# A helical minibinder against transcription elongation factor 1 homolog

The target, transcription elongation factor 1 homolog from Bilateria: MGRRKSKRKPPPKRKNIEPLDQQFNCPFCNHEKSCEVKMDKSRNTAKITCRVCLEDFQTGINFLSEPIDVYNDWVDACETAN

The starting design, a minibinder of 76 residues: SPEEYAAPYSPVQRRMFVFLVEIIRKYIRQLRKAGEIKVADELARLYDRYVKQGDLKGVRLLSRAVARAVKAAQDQ

The site combined a target helix, running from Ile68 to Glu79 and rich in acidic side chains, with loops carrying Ile17, Leu20, Phe24, Pro27 and Phe28. The binder's helix 2 lay along those loops and reached the target helix through Met16 and its own Leu20. Its helix 4 set Arg60, Arg64 and Arg68 against the target's carboxylates, then continued toward target Ile17.

Every structure and binding outcome here was computed, and none was measured. Each candidate was made from the current lead, initially the starting design, and compared with it.

## The centre, around target Tyr71 and Asn72

Put simply, I23L/S63Y was predicted to make the binder stick far less tightly. Binder Ile23 had rested on target Phe24, and binder Ser63 had hydrogen-bonded to target Asn72. The variant could not be placed reliably on the target, so there were no new contacts to read. A tyrosine may have been too large for the serine's space, but either change could have been responsible.

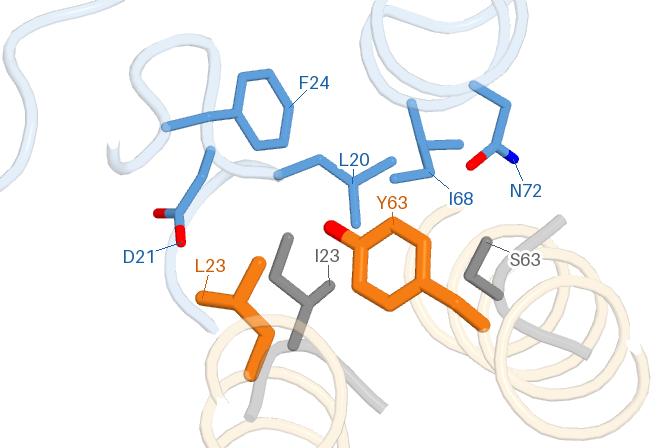
I23L/S63Y, with old side chains in gray, new ones in orange, and target Leu20, Asp21, Phe24, Ile68 and Asn72 in blue. In every panel, a dashed line is a polar contact in that particular model; the description keeps to bonds found in a majority of the models.

As a result of L20R, a great deal of predicted affinity was lost. The binder's leucine had lain against target Tyr71, whereas the arginine reached target Val75, the Asn72 backbone and the carboxylates of Asp76 and Glu79. Binder Leu56 and Arg60 both came off target Val75. The new salt bridges apparently could not repay the disturbed packing.

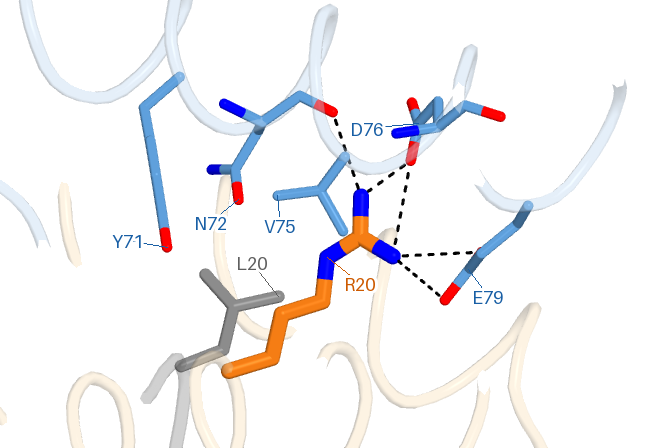
L20R beside target Tyr71, Asn72, Val75, Asp76 and Glu79.

The computed effect of S63H on affinity was strongly detrimental. Like the serine, the histidine hydrogen-bonded to target Asn72, and it also pressed against that residue and Ile68. Binder Ile23, however, lost target Phe24. Taken with the earlier tyrosine, this suggested that a ring at position 63 shifted the surrounding fit.

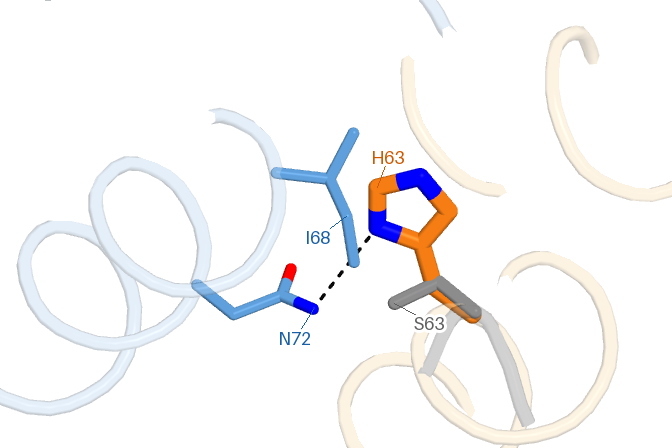
S63H with target Ile68 and Asn72.

## The target's loops

The F19W/Q76R variant was predicted to lose affinity. Binder Phe19 had covered target Asn25 and Pro27; the tryptophan kept Asn25 but exchanged Pro27 for Phe24 and Tyr71. At the binder's terminus, Arg76 only grazed target Lys15, where the glutamine had made no lasting contact. Extra bulk at position 19 was a plausible cause, though it was not tested alone.

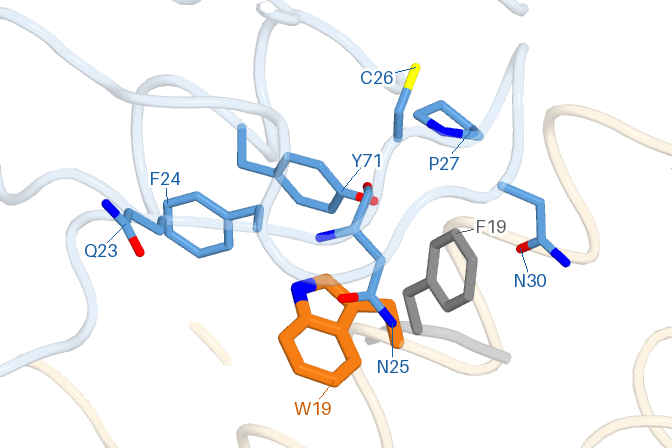
F19W among target Phe24, Asn25, Pro27 and Tyr71.

In short, V70F made the modelled binder stick less tightly. The valine had touched target Leu20, and the phenylalanine extended that contact to Ile17 and Glu18, while binder Gln30 gained a hydrogen bond to target Glu18. These gains did not explain the result, although the ring may have been an awkward size for the loop.

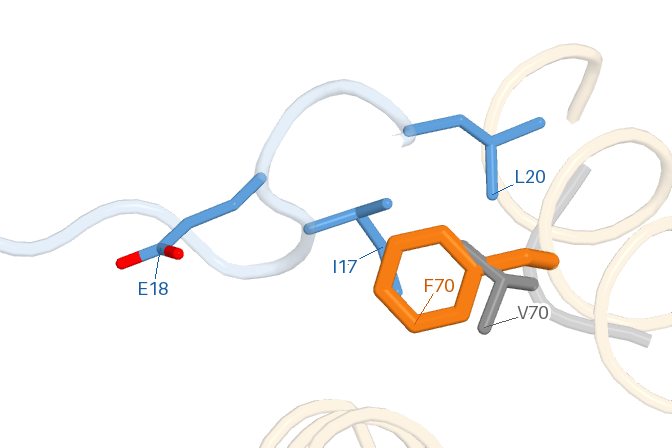
V70F against target Ile17, Glu18 and Leu20.

With V12Y, predicted affinity was lost. The tyrosine sat on target Pro27 and Phe28 as the valine had, but binder Arg15, Met16 and Leu56 lost their packing against target Pro27, Cys78 and Val75, respectively. The larger side chain seemed to unsettle its neighbours without finding a new partner of its own.

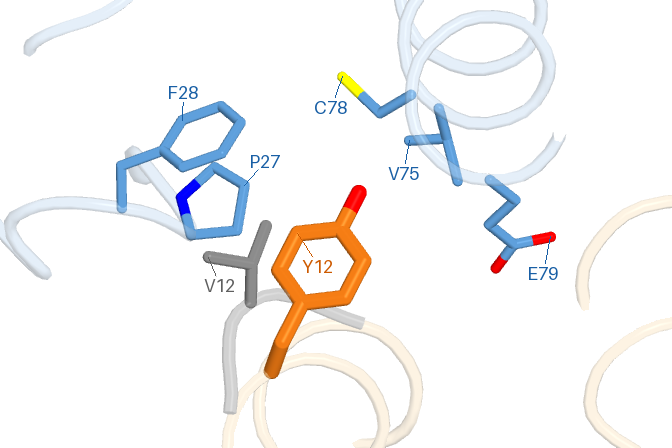
V12Y near target Pro27, Phe28, Val75 and Cys78.

## Where the loops meet the target helix

The expected effect of A67I/Q74L on affinity was detrimental. Binder Ala67 had scarcely reached target Leu20 and Ile68, and the isoleucine packed against both. Binder Leu74 stayed on target Ile17 and made a main-chain hydrogen bond to target Arg14, but lacked the glutamine's bond to the Glu18 backbone. Salt bridges from binder Arg60 to target Glu79 and binder Arg68 to target Asp69 disappeared, hinting that helix 4 had shifted.

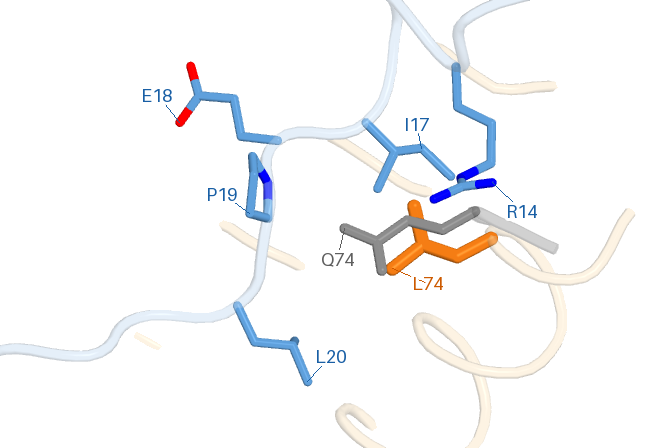
Q74L with target Arg14, Ile17 and Glu18.

The R15E/L20I variant lost affinity in the prediction. Binder Arg15 had hydrogen-bonded to the backbone of target Pro27 and lain across Pro27 and Asn30; the glutamate kept only the packing on Pro27. Binder Ile20 met target Tyr71 as the leucine had. A carboxylate cannot donate a hydrogen bond to a backbone carbonyl, which offered one explanation, but the isoleucine's different shape could also have mattered.

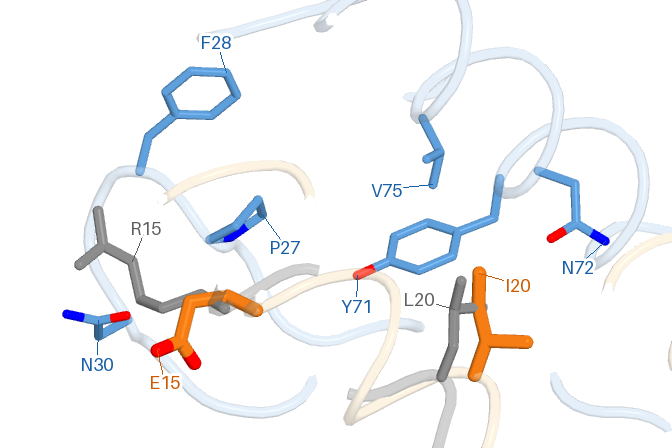
R15E/L20I with target Pro27, Phe28, Asn30 and Tyr71.

Put simply, A67L was expected to loosen the binder's hold. Where the alanine had made only glancing contact, the leucine engaged target Leu20, Glu66 and Ile68, while binder Arg64 lost its packing on target Asn72. The same loss had accompanied isoleucine at position 67, so a small residue there probably let helix 4 sit close.

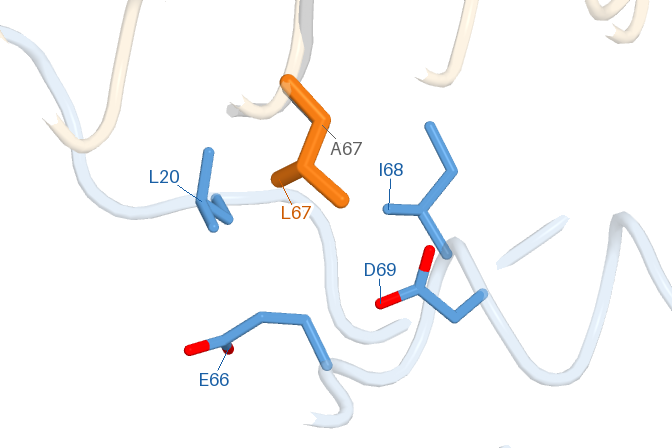
A67L among target Leu20, Glu66, Ile68 and Asp69.

As a result of L20Y, computed affinity fell sharply. The tyrosine retained the leucine's contact with target Tyr71 and added packing and a hydrogen bond to Asn72. Further along helix 2, however, binder Val12 left target Phe28, and binder Arg15 let go of target Pro27. As with arginine, a larger residue at position 20 seemed to gain local contacts at the expense of others.

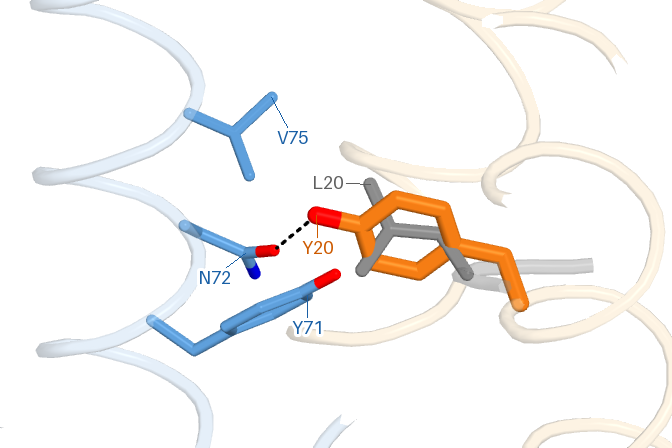
L20Y beside target Tyr71, Asn72 and Val75.

## The Ile17 edge and the acidic face

The predicted effect of A73T on affinity was beneficial, and this candidate became the current lead. The alanine had only brushed target Ile17, whereas the threonine packed against both Ile17 and Lys15. Binder Glu36 also formed a salt bridge with target Lys15, and binder Phe19 picked up target Phe24 and Tyr71. A modest increase in size apparently filled spare room at the edge of the site.

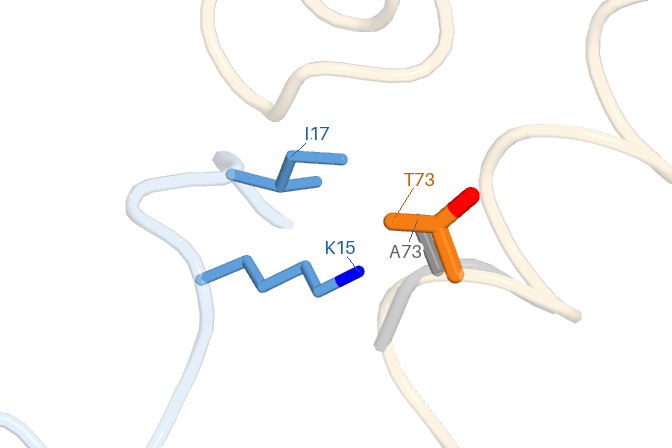
A73T with target Lys15 and Ile17.

The R64K/R68G variant was predicted to lose a great deal of affinity relative to that lead. Binder Arg64 had formed salt bridges with target Asp69 and Asp73, but the lysine kept only the contact with Asn72. Glycine at position 68 removed that position's bridge to target Asp69 as well. Lost charge pairing was a likely cause, perhaps compounded by glycine's tendency to destabilize helices, and the changes were not separated.

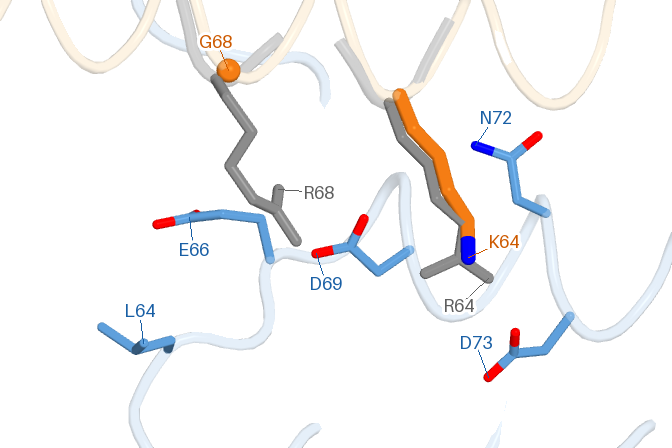
R64K/R68G facing target Glu66, Asp69, Asn72 and Asp73.

In plain terms, F19T/Q74L made the modelled binder stick more tightly, and both changes joined A73T in the current lead. Binder Phe19 had been touching target Phe24, Asn25 and Tyr71; the threonine kept only Tyr71, which binder Met16 now reached too. Binder Leu74 held target Ile17 without the glutamine's hydrogen bond to the Glu18 backbone. A smaller residue at 19 may have let helix 2 settle, and leucine may have suited its nonpolar partner. Q74L had also appeared in a poorer candidate, alongside A67I, so neither change could be credited alone.

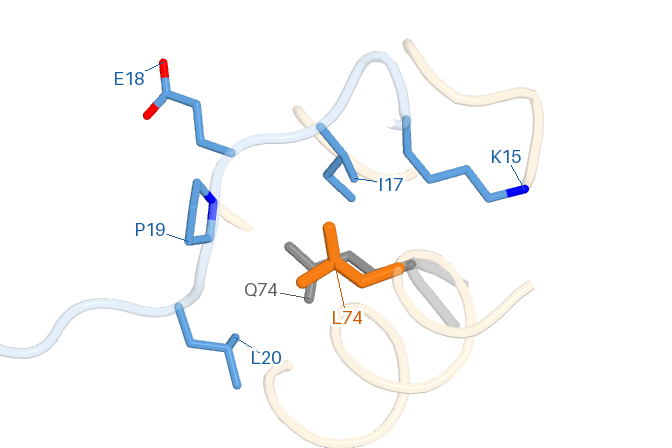
Q74L beside target Lys15, Ile17 and Glu18.

With V70I, predicted affinity was neither appreciably gained nor lost, and the current lead kept its valine. The isoleucine preserved the contact with target Leu20 and added Ile17. Set beside the phenylalanine result, this suggested that position 70 had room for an extra methylene but not comfortably for a ring.

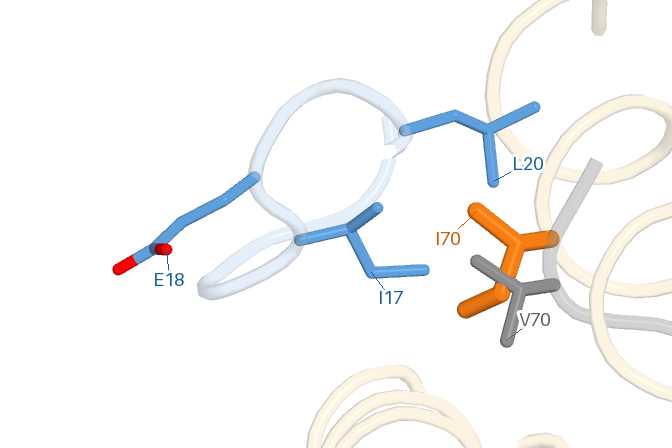
V70I against target Ile17, Glu18 and Leu20.

## The target helix around Asp76 and Glu79

The computed effect of Q13L/T73V on affinity was beneficial, and both changes were carried forward. Binder Gln13 had hardly met target Cys78 and Glu79, while the leucine packed against both. Binder Val73 lay on target Ile17 as the threonine had, with a methyl in place of the hydroxyl. The new packing at 13 was the more visible difference, but a better nonpolar match at 73 could also have contributed.

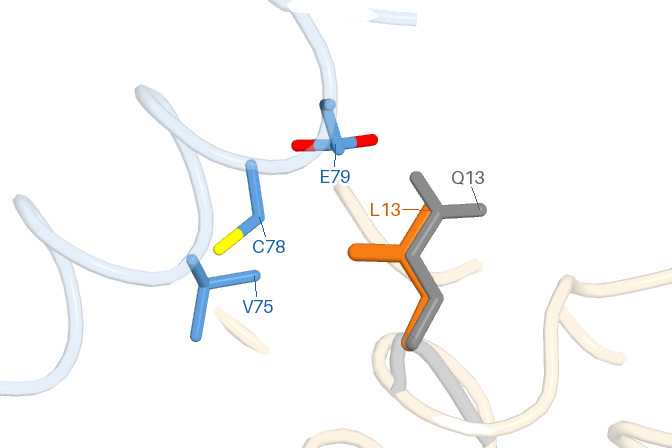
Q13L with target Val75, Cys78 and Glu79.

The Q30L/R60K variant was expected to keep roughly the affinity of the current lead, and it was not adopted. Binder Gln30 had only skimmed target Ile17 and Glu18, and the leucine found no consistent partner. Binder Lys60 preserved the arginine's salt bridges to target Asp76 and Glu79 and its packing on Asn72 and Val75. Either long, positive side chain seemed able to serve here.

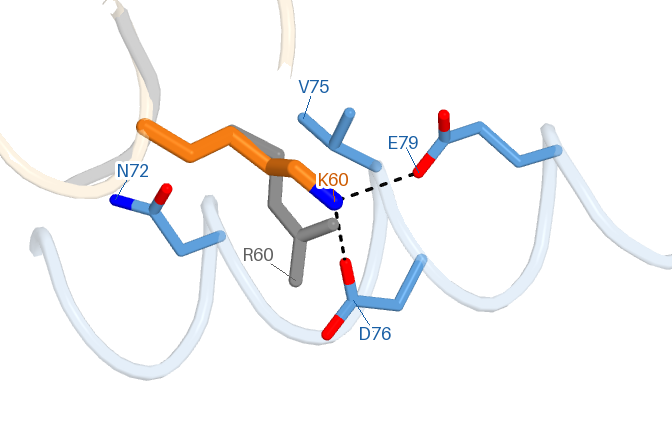
R60K facing target Asn72, Val75, Asp76 and Glu79.

Put simply, R15K/R60Y was predicted to make the binder stick less tightly, leaving the current lead in place. Binder Lys15 still lay on target Pro27 and Asn30 but lacked the arginine's hydrogen bonds to the Pro27 and Phe28 backbone. Binder Tyr60 offered a hydrogen bond to target Asp76 in place of the salt bridges to Asp76 and Glu79, and binder Arg64 lost its bridge to target Asp73. Both changes removed polar interactions, so either could have accounted for the decline.

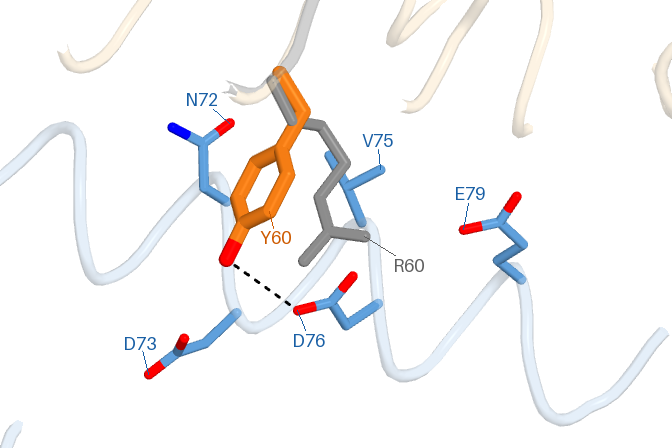
R60Y with target Asn72, Asp73, Asp76 and Glu79.

## The interface as a whole

The best design overall carried Q13L/F19T/A73V/Q74L relative to the start. It ranked far above the starting design in predicted binding, and its interface was modelled with confidence.

Its sequence: SPEEYAAPYSPVLRRMFVTLVEIIRKYIRQLRKAGEIKVADELARLYDRYVKQGDLKGVRLLSRAVARAVKAVLDQ

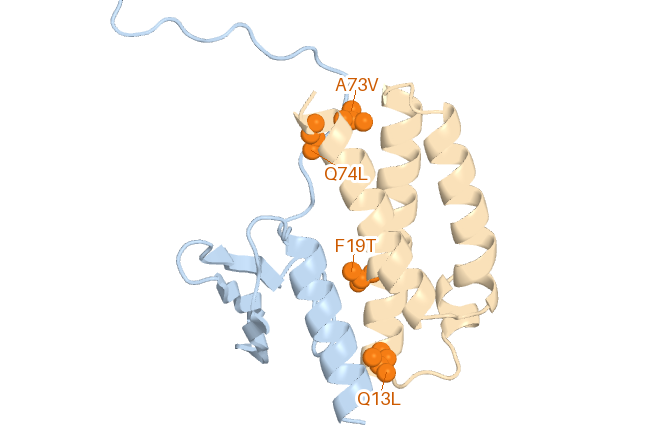
The whole final complex, with the target in pale blue, the binder in pale orange and side chains that differ from the start as orange spheres.

On binder helix 2, the predictions favored a nonpolar core of moderate size: Val12 on target Pro27 and Phe28, Met16 and Leu20 around target Tyr71, and Ile23 on target Phe24 and Ile68. Polar anchors flanked it, with binder Arg15 bonding to the target's loop backbone, and binder Lys26 and Tyr27, which were never varied, holding target Asp21. Leucine at 13 and threonine at 19 were favored too, though each only as part of a pair.

On helix 4, they favored positive charge opposite the acidic target helix, with arginine or lysine at 60 and the arginines at 64 and 68 left in place. Target Leu20 was suited by valine or isoleucine at binder position 70. Target Ile17 was suited by threonine or valine at 73, joined in the best design by leucine at 74.

The predictions argued against stripping away those charges or the backbone bonds of binder Arg15, against aromatic rings at binder positions 12, 20, 63 and 70, and against arginine at 20 or bulky replacements for Ala67. Larger side chains at those positions often touched more of the target and still lowered predicted affinity.